Reading mutations in a nanobody designed against ThiS

The starting design was a 118-residue nanobody, modelled with its CDR loops and part of its framework lying against the thiamine biosynthesis protein ThiS from Saccharospirillaceae. All structures and binding outcomes here were computed, not measured.

Target sequence: MVTVSFTENLQKHLRCDAVTVKPGTLDEVLAQVFEDYPSLAGYVLDDQGELRKHVMLAIDQQLVQGALPRGQRLDQGSRLHIMQALSGG

Starting design: QVQLVESGGGLVQAGGSLRLSCAASGFTLPPIRMAWFRRAPGKEREFVAAIDLSLDFTFYTDSVKGRFTISRDHAKNTVSLQMNSLRPEDTAVYYCATEGAYDDSAYWGQGTRVTVSA

Backbone model:
């Protein structure tokens, strides 16, 4: 299973909790999260399916930067962490 | 009032190491995330590393993963960034930043300069 977690402030704002989902590509993992929390999709992704600027993702302790790696596999025991971006200086 | 104070910057040769520290004070509630950002001359501020304090979860930008380690000192309310195998492109002013638990406000330190010579 893949663990999907959220920062505490995001959990409060969007009323979501950590979930465990089946392994798969990033797209497939996110689809399972959005089945549990449909309102997250518009918050996390834009109309083109790219990560919104106010959101950060980390896969196994590495921040996702640039284009969303939709085809990247998350295997058994992988972690996906979803966060609000910090305000820039 | 909230204060973040960075220390540990300096001049170092490529391949060397430095350890940065960030002391946090003045929070009414414990911060939920502490992070390091950096700004190189003529460039935008970029994310380096962070720790989610509630989950004790750390994460890094691609270019530093495996070389930099963020950690916290539970006894001193400090967060540190151990920087190993430094490269000239790591030259920047490094900022500590944090996010308050309730107000979503970001707080920034004044920065500490790191210069990596070839």
């Amino acid at each position: 299973m893949v663990t999907v977690s959220f920062t505490e402030n995001l959990q409060k704002h969007l009323r979501c909790d950590a979930v465990t989902v089946k392994p798969g590509t990033l797209d497939e993992v996110l689809a399972q999260v959005f089945e549990d929390y449909p309102s997250l999709a518009g918050y996390v992704l834009d109309d083109q399916g790219e990560l919104r600027k106010h959101v950060m993702l980390a896969i196994d302790q590495q921040l996702v930067q640039g284009a969303l790696p939709r085809g990247q596999r998350l295997d058994q025991g992988s972690r996906l962490h979803i966060m609000q971006a910090l305000s820039g200086g | 009032q909230v204060q973040l104070v960075e220390s540990g910057g300096g001049l170092v040769q490529a391949g060397g190491s430095l350890r940065l520290s960030c002391a946090a004070s003045g929070f009414t509630l414990p911060p939920i995330r502490m992070a390091w950002f950096r700004r190189a001359p003529g460039k935008e501020r970029e994310f380096v590393a962070a720790i989610d304090l509630s989950l004790d979860f750390t994460f890094y930008t691609d270019s530093v993963k495996g070389r930099f380690t963020i950690s916290r000192d539970h006894a001193k309310n400090t967060v540190s960034l151990q920087m190993n195998s430094l490269r000239p492109e790591d030259t920047a002013v490094y900022y500590c930043a944090t996010e308050g638990a309730y107000d979503d406000s970001a707080y920034w330190g004044q920065g500490t300069r790191v210069t990596v010579s070839a």

Numbering runs sequentially along each chain, without an antibody scheme. The binder's CDR2 and neighbouring framework covered target strand residues Ala58, Arg79, His81 and Met83 and the loop around Gln61. CDR1 and CDR3 met the target helix at Asn9, while framework residues Phe37 and Trp108 rested on the target's tail at Leu86 and Gly88. Each mutant was compared with the baseline, the best design up to that point.

Ala106Val changed a CDR3 residue that only grazed target Ser87. Predicted binding held about level, and the baseline stayed. Valine packed against Ser87, but that added contact apparently counted for little.

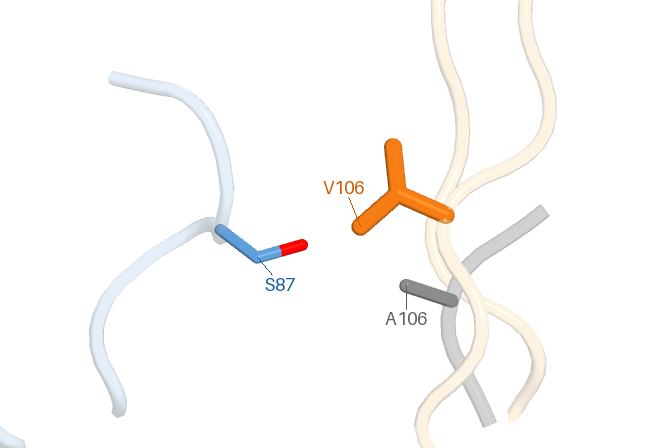
Ala106Val beside target Ser87, with the old side chain gray, the new one orange and the target blue. Only one of the repeated predictions is pictured each time, with dashes for its possible hydrogen bonds; the description keeps to bonds found in a majority of the models.

Glu99Tyr replaced a CDR3 glutamate that hydrogen-bonded to target Asn9 and lay against Leu86. Predicted binding was far down on the baseline. No reliable pose emerged, but a bulky ring was probably a poor substitute for a carboxylate accepting a hydrogen bond.

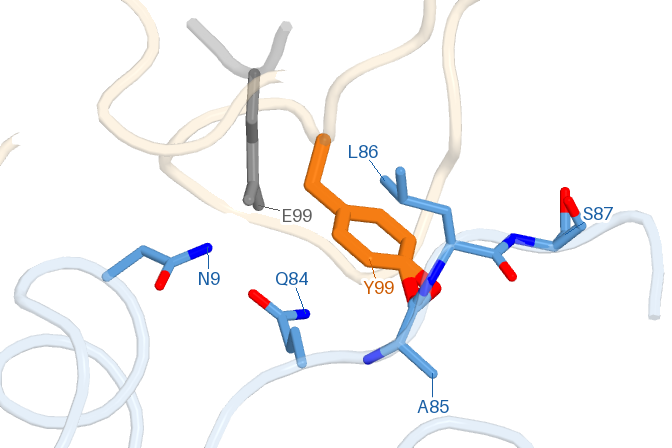
Glu99Tyr with target Asn9 and Gln84 through Ser87.

Asp52Gln altered the CDR2 residue that hydrogen-bonded to target His81. Introducing it greatly decreased predicted affinity. The mutant could not be placed with confidence; glutamine, longer and uncharged, may have been unable to meet the histidine as aspartate did.

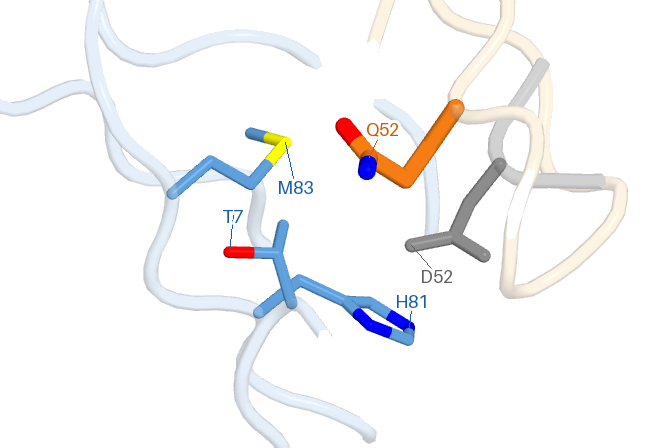
Asp52Gln with target Thr7, His81 and Met83.

Glu99Thr put a short, branched side chain where glutamate had reached target Asn9 and Leu86. In the model, it seemed to hurt binding badly. The pose was uncertain, though threonine plausibly lacked the reach or charge to engage Asn9.

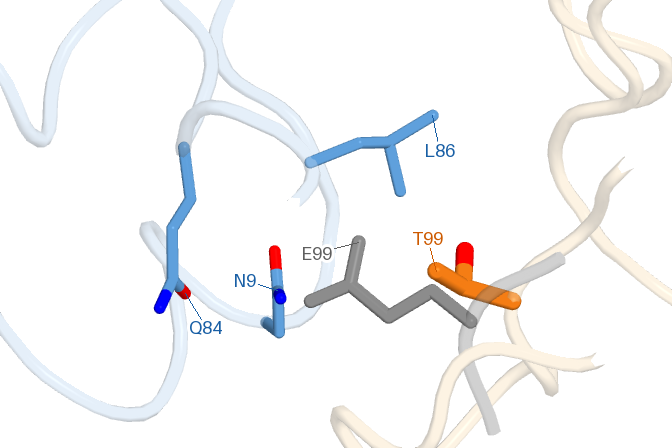
Glu99Thr with target Asn9, Gln84 and Leu86.

Thr58Phe replaced a CDR2 threonine that hydrogen-bonded to target Gln61 through both backbone and side chain. When it entered the baseline, predicted binding declined steeply. There was no dependable pose to inspect, but the large aromatic ring may have crowded this edge of the interface.

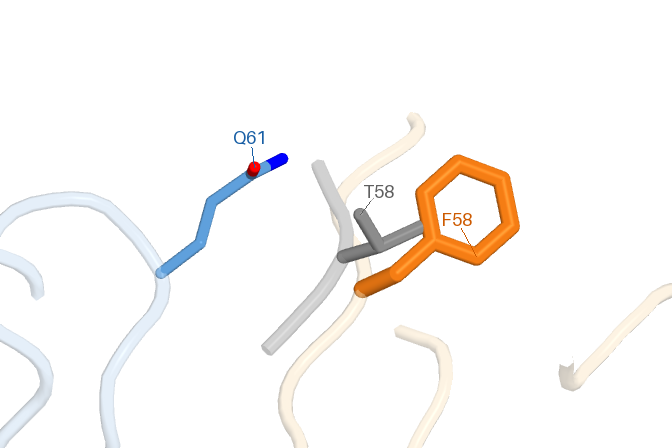
Thr58Phe beside target Gln61.

Phe57Thr removed a CDR2 ring that rested on target Ala58, Gln61, Arg79 and His81. The calculation suggested much poorer binding. It gave no trustworthy pose, and threonine was probably too small to cover the same broad patch.

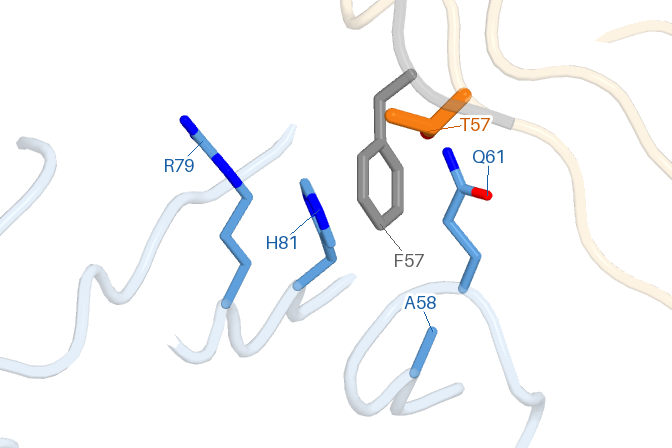
Phe57Thr with target Ala58, Gln61, Arg79 and His81.

Ser54Asn lengthened a CDR2 side chain that scarcely reached target Glu8. Predicted binding improved, and this mutant became the baseline. Asparagine hydrogen-bonded to Glu8, its amide being a suitable donor for a carboxylate. That gain apparently outweighed the loss of packing between binder Phe59 and target Met56.

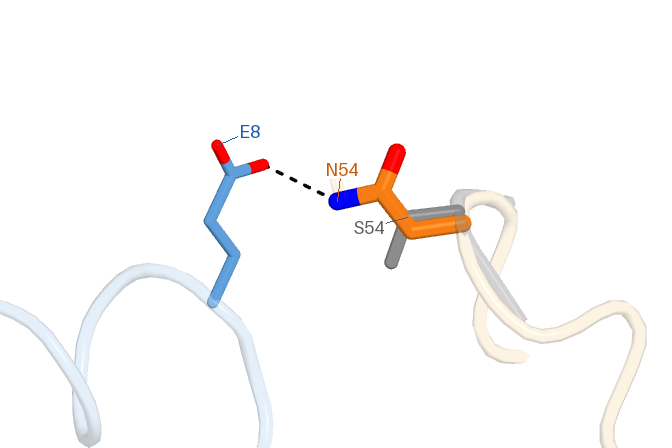
Ser54Asn beside target Glu8.

Thr58Pro substituted proline for the threonine hydrogen-bonded to target Gln61. Modelled binding was essentially flat against the baseline, and the mutation was not kept. Proline, with neither a hydroxyl nor a backbone NH, only brushed Gln61, which implied that the threonine's hydrogen bonds were dispensable.

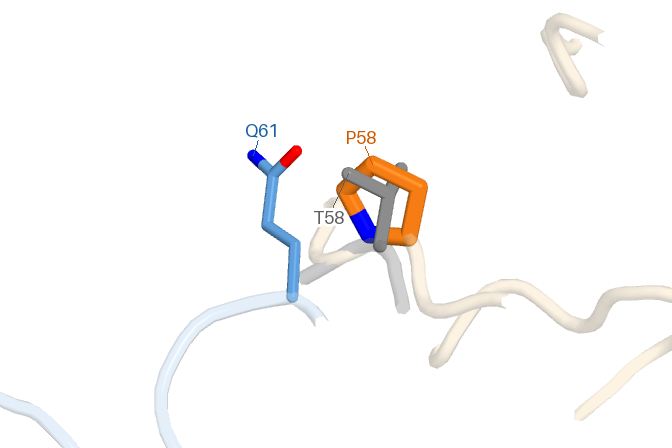
Thr58Pro beside target Gln61.

Glu99Asn exchanged the glutamate contacting target Asn9 and Leu86 for a shorter, neutral amide. Introducing it sharply decreased the expected affinity. Asparagine still touched Leu86 but lost the bond to Asn9, and a new hydrogen bond from binder Asp104 to target Gln84 did not compensate. This pointed to the Asn9 bond as the glutamate's likely contribution.

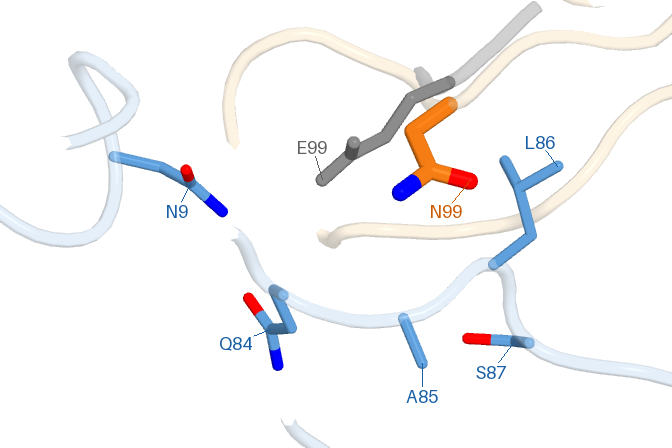
Glu99Asn with target Asn9 and Gln84 through Ser87.

Glu99Arg reversed the charge of the same partner of target Asn9 and Leu86. It appeared to harm predicted binding severely. The model settled on no reliable arrangement. Arginine had ample length but could not accept a hydrogen bond as glutamate did, so reach alone was presumably insufficient.

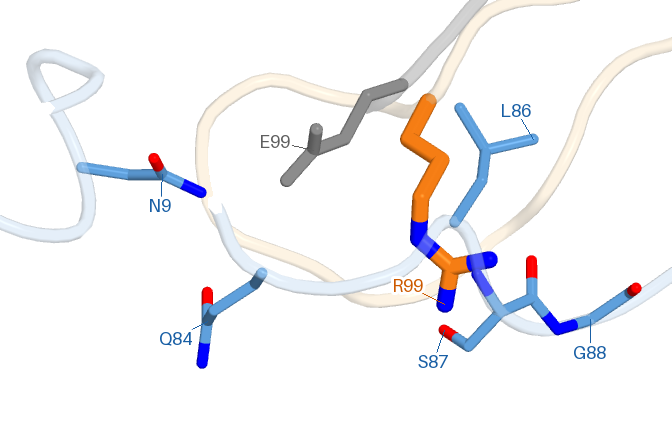
Glu99Arg laid onto the earlier design's pose, with target Asn9, Gln84, Leu86, Ser87 and Gly88.

Thr58Val kept threonine's shape while removing the hydroxyl that bonded to target Gln61. With it in place, computed binding held roughly steady, and the baseline stood. Valine packed against Gln61, and binder Asp62 gained a backbone hydrogen bond to target Gln65. A compact nonpolar residue seemed to serve as well as a polar one.

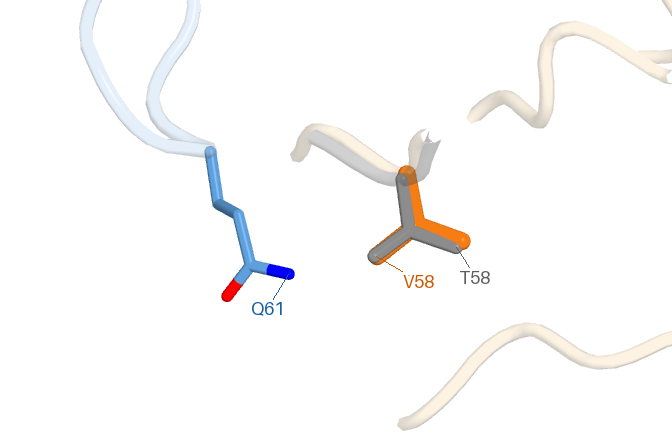
Thr58Val beside target Gln61.

Arg33Leu replaced a CDR1 arginine that, in this baseline, lay against target Met83 and hydrogen-bonded to the backbone of Gln84. The prediction suggested better binding, and the mutation was carried forward with Ser54Asn. Leucine gave up those contacts and settled against target Leu86. Pairing nonpolar side chains probably suited this spot better than partly burying a charge, which is costly to remove from water.

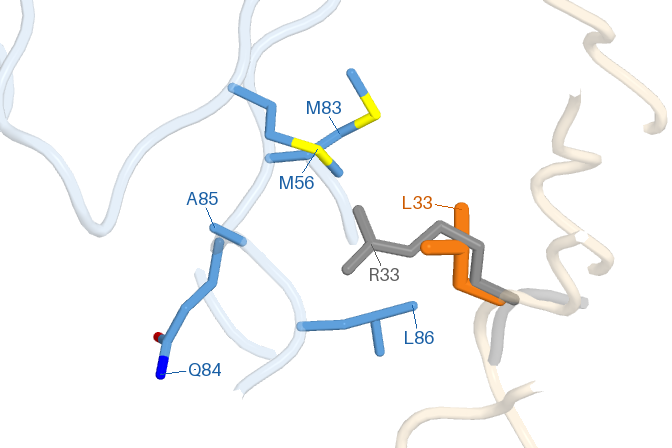
Arg33Leu with target Met56 and Met83 through Leu86.

Thr58His placed an imidazole ring where threonine had bonded to target Gln61. Predicted binding worsened, so threonine stayed. Histidine still hydrogen-bonded to Gln61, although the backbone bond was gone. Since proline had lost that bond without penalty, aromatic bulk was the likelier problem, as with phenylalanine. New packing of binder Ile32 on target Thr7 did not offset it.

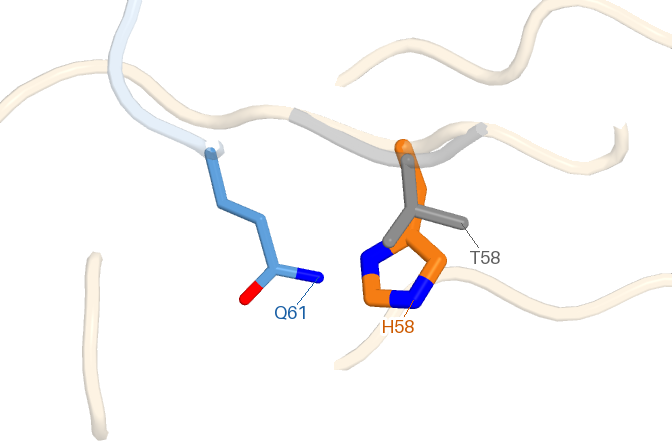
Thr58His beside target Gln61.

Phe59Asn took away a CDR2 ring nestled against target Ala58, Gln61, Leu63 and Met83. Computed binding fell far below the baseline. The complex could not be modelled confidently, but a small polar amide would be expected to fill this largely nonpolar site poorly.

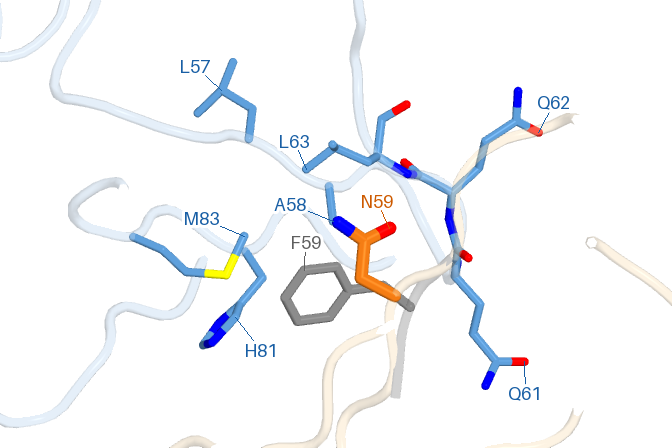
Phe59Asn laid onto the earlier design's pose, with target residues including Ala58, Gln61, Leu63 and Met83.

Tyr102Gly removed a CDR3 side chain that both leaned on and hydrogen-bonded to target Lys12. Introducing it increased predicted affinity, making this the new baseline. The backbones of binder Gly100, Gly102 and Asp103 now hydrogen-bonded to target Asn9, and binder Ile32 gained packing on target Glu8. Glycine's flexibility probably let the loop close around Asn9, repaying the lost Lys12 contact.

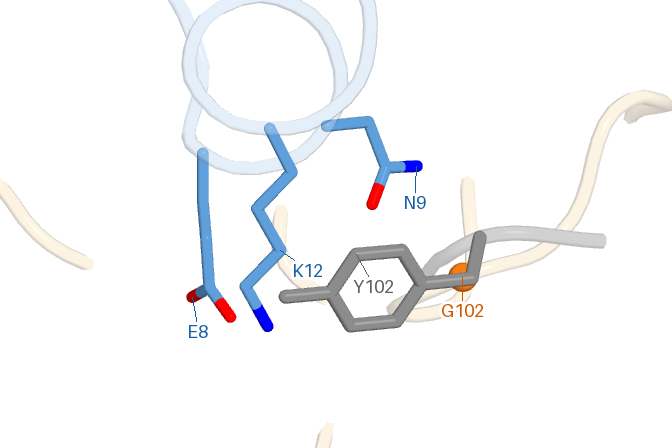
Tyr102Gly with target Glu8, Asn9 and Lys12.

Thr58Asn offered a small amide in place of the threonine bonded to target Gln61. It seemed about neutral for predicted binding and was not retained. Asparagine made a side-chain hydrogen bond to Gln61 without the backbone one, while binder Ala106 and target Ser87 became linked backbone to backbone. The result fitted a position tolerant of compact residues.

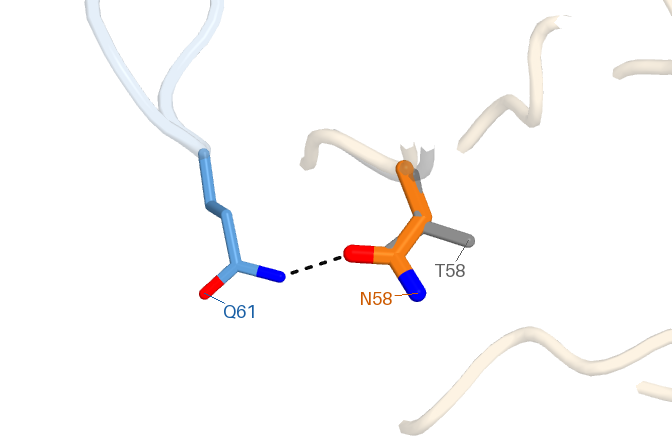
Thr58Asn beside target Gln61.

Ala101Arg extended a CDR3 residue that lightly touched target Glu8 and Asn9. When it was added, predicted binding stayed about the same, and alanine was kept. Arginine packed against Glu8 and formed a salt bridge with it. These contacts did not explain the lack of gain, though the cost of desolvating and ordering a long charged side chain may have cancelled their benefit.

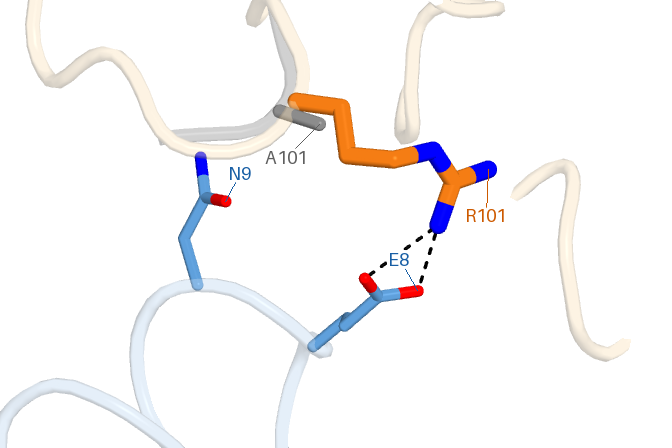
Ala101Arg with target Glu8 and Asn9.

The best design overall was Arg33Leu + Ser54Asn + Tyr102Gly. It was predicted to bind far better than the start, and its interface was modelled with confidence.

Final design: QVQLVESGGGLVQAGGSLRLSCAASGFTLPPILMAWFRRAPGKEREFVAAIDLNLDFTFYTDSVKGRFTISRDHAKNTVSLQMNSLRPEDTAVYYCATEGAGDDSAYWGQGTRVTVSA

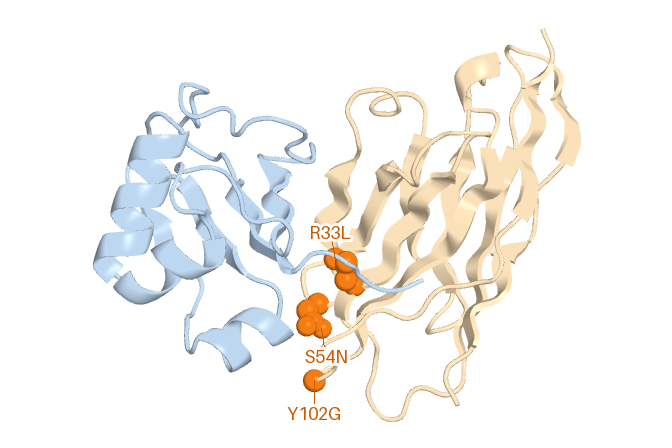
The final complex, with the target pale blue, the binder pale orange and the side chains that differ from the start as orange spheres.

Against this surface of ThiS, the predictions favored a CDR2 with aromatic rings at binder positions 57 and 59, covering the patch around target Ala58, and a short carboxylate at position 52 facing target His81. Swapping either ring for a small polar residue, or the aspartate for glutamine, carried a large predicted cost. Binder position 58 accepted threonine, proline, valine or asparagine, so it appeared to need compactness more than hydrogen bonding, with aromatic side chains best avoided.

At the target helix, the predictions favored precise polar contacts: asparagine at binder position 54 to reach target Glu8, glutamate at 99 to engage target Asn9, and glycine at 102, which seemed to bring the CDR3 backbone onto that same asparagine. Tyrosine, threonine, asparagine and arginine were all strongly disfavored at position 99. At the target's tail, the preference was for nonpolar packing around Leu86, with binder Leu33 joining Phe37, Ala106 and Trp108. Enlarging the binder's alanines at 101 or 106 added contacts without a predicted gain, so the model favored keeping the aromatic and acidic anchors and matching the chemistry around them over simply adding bulk.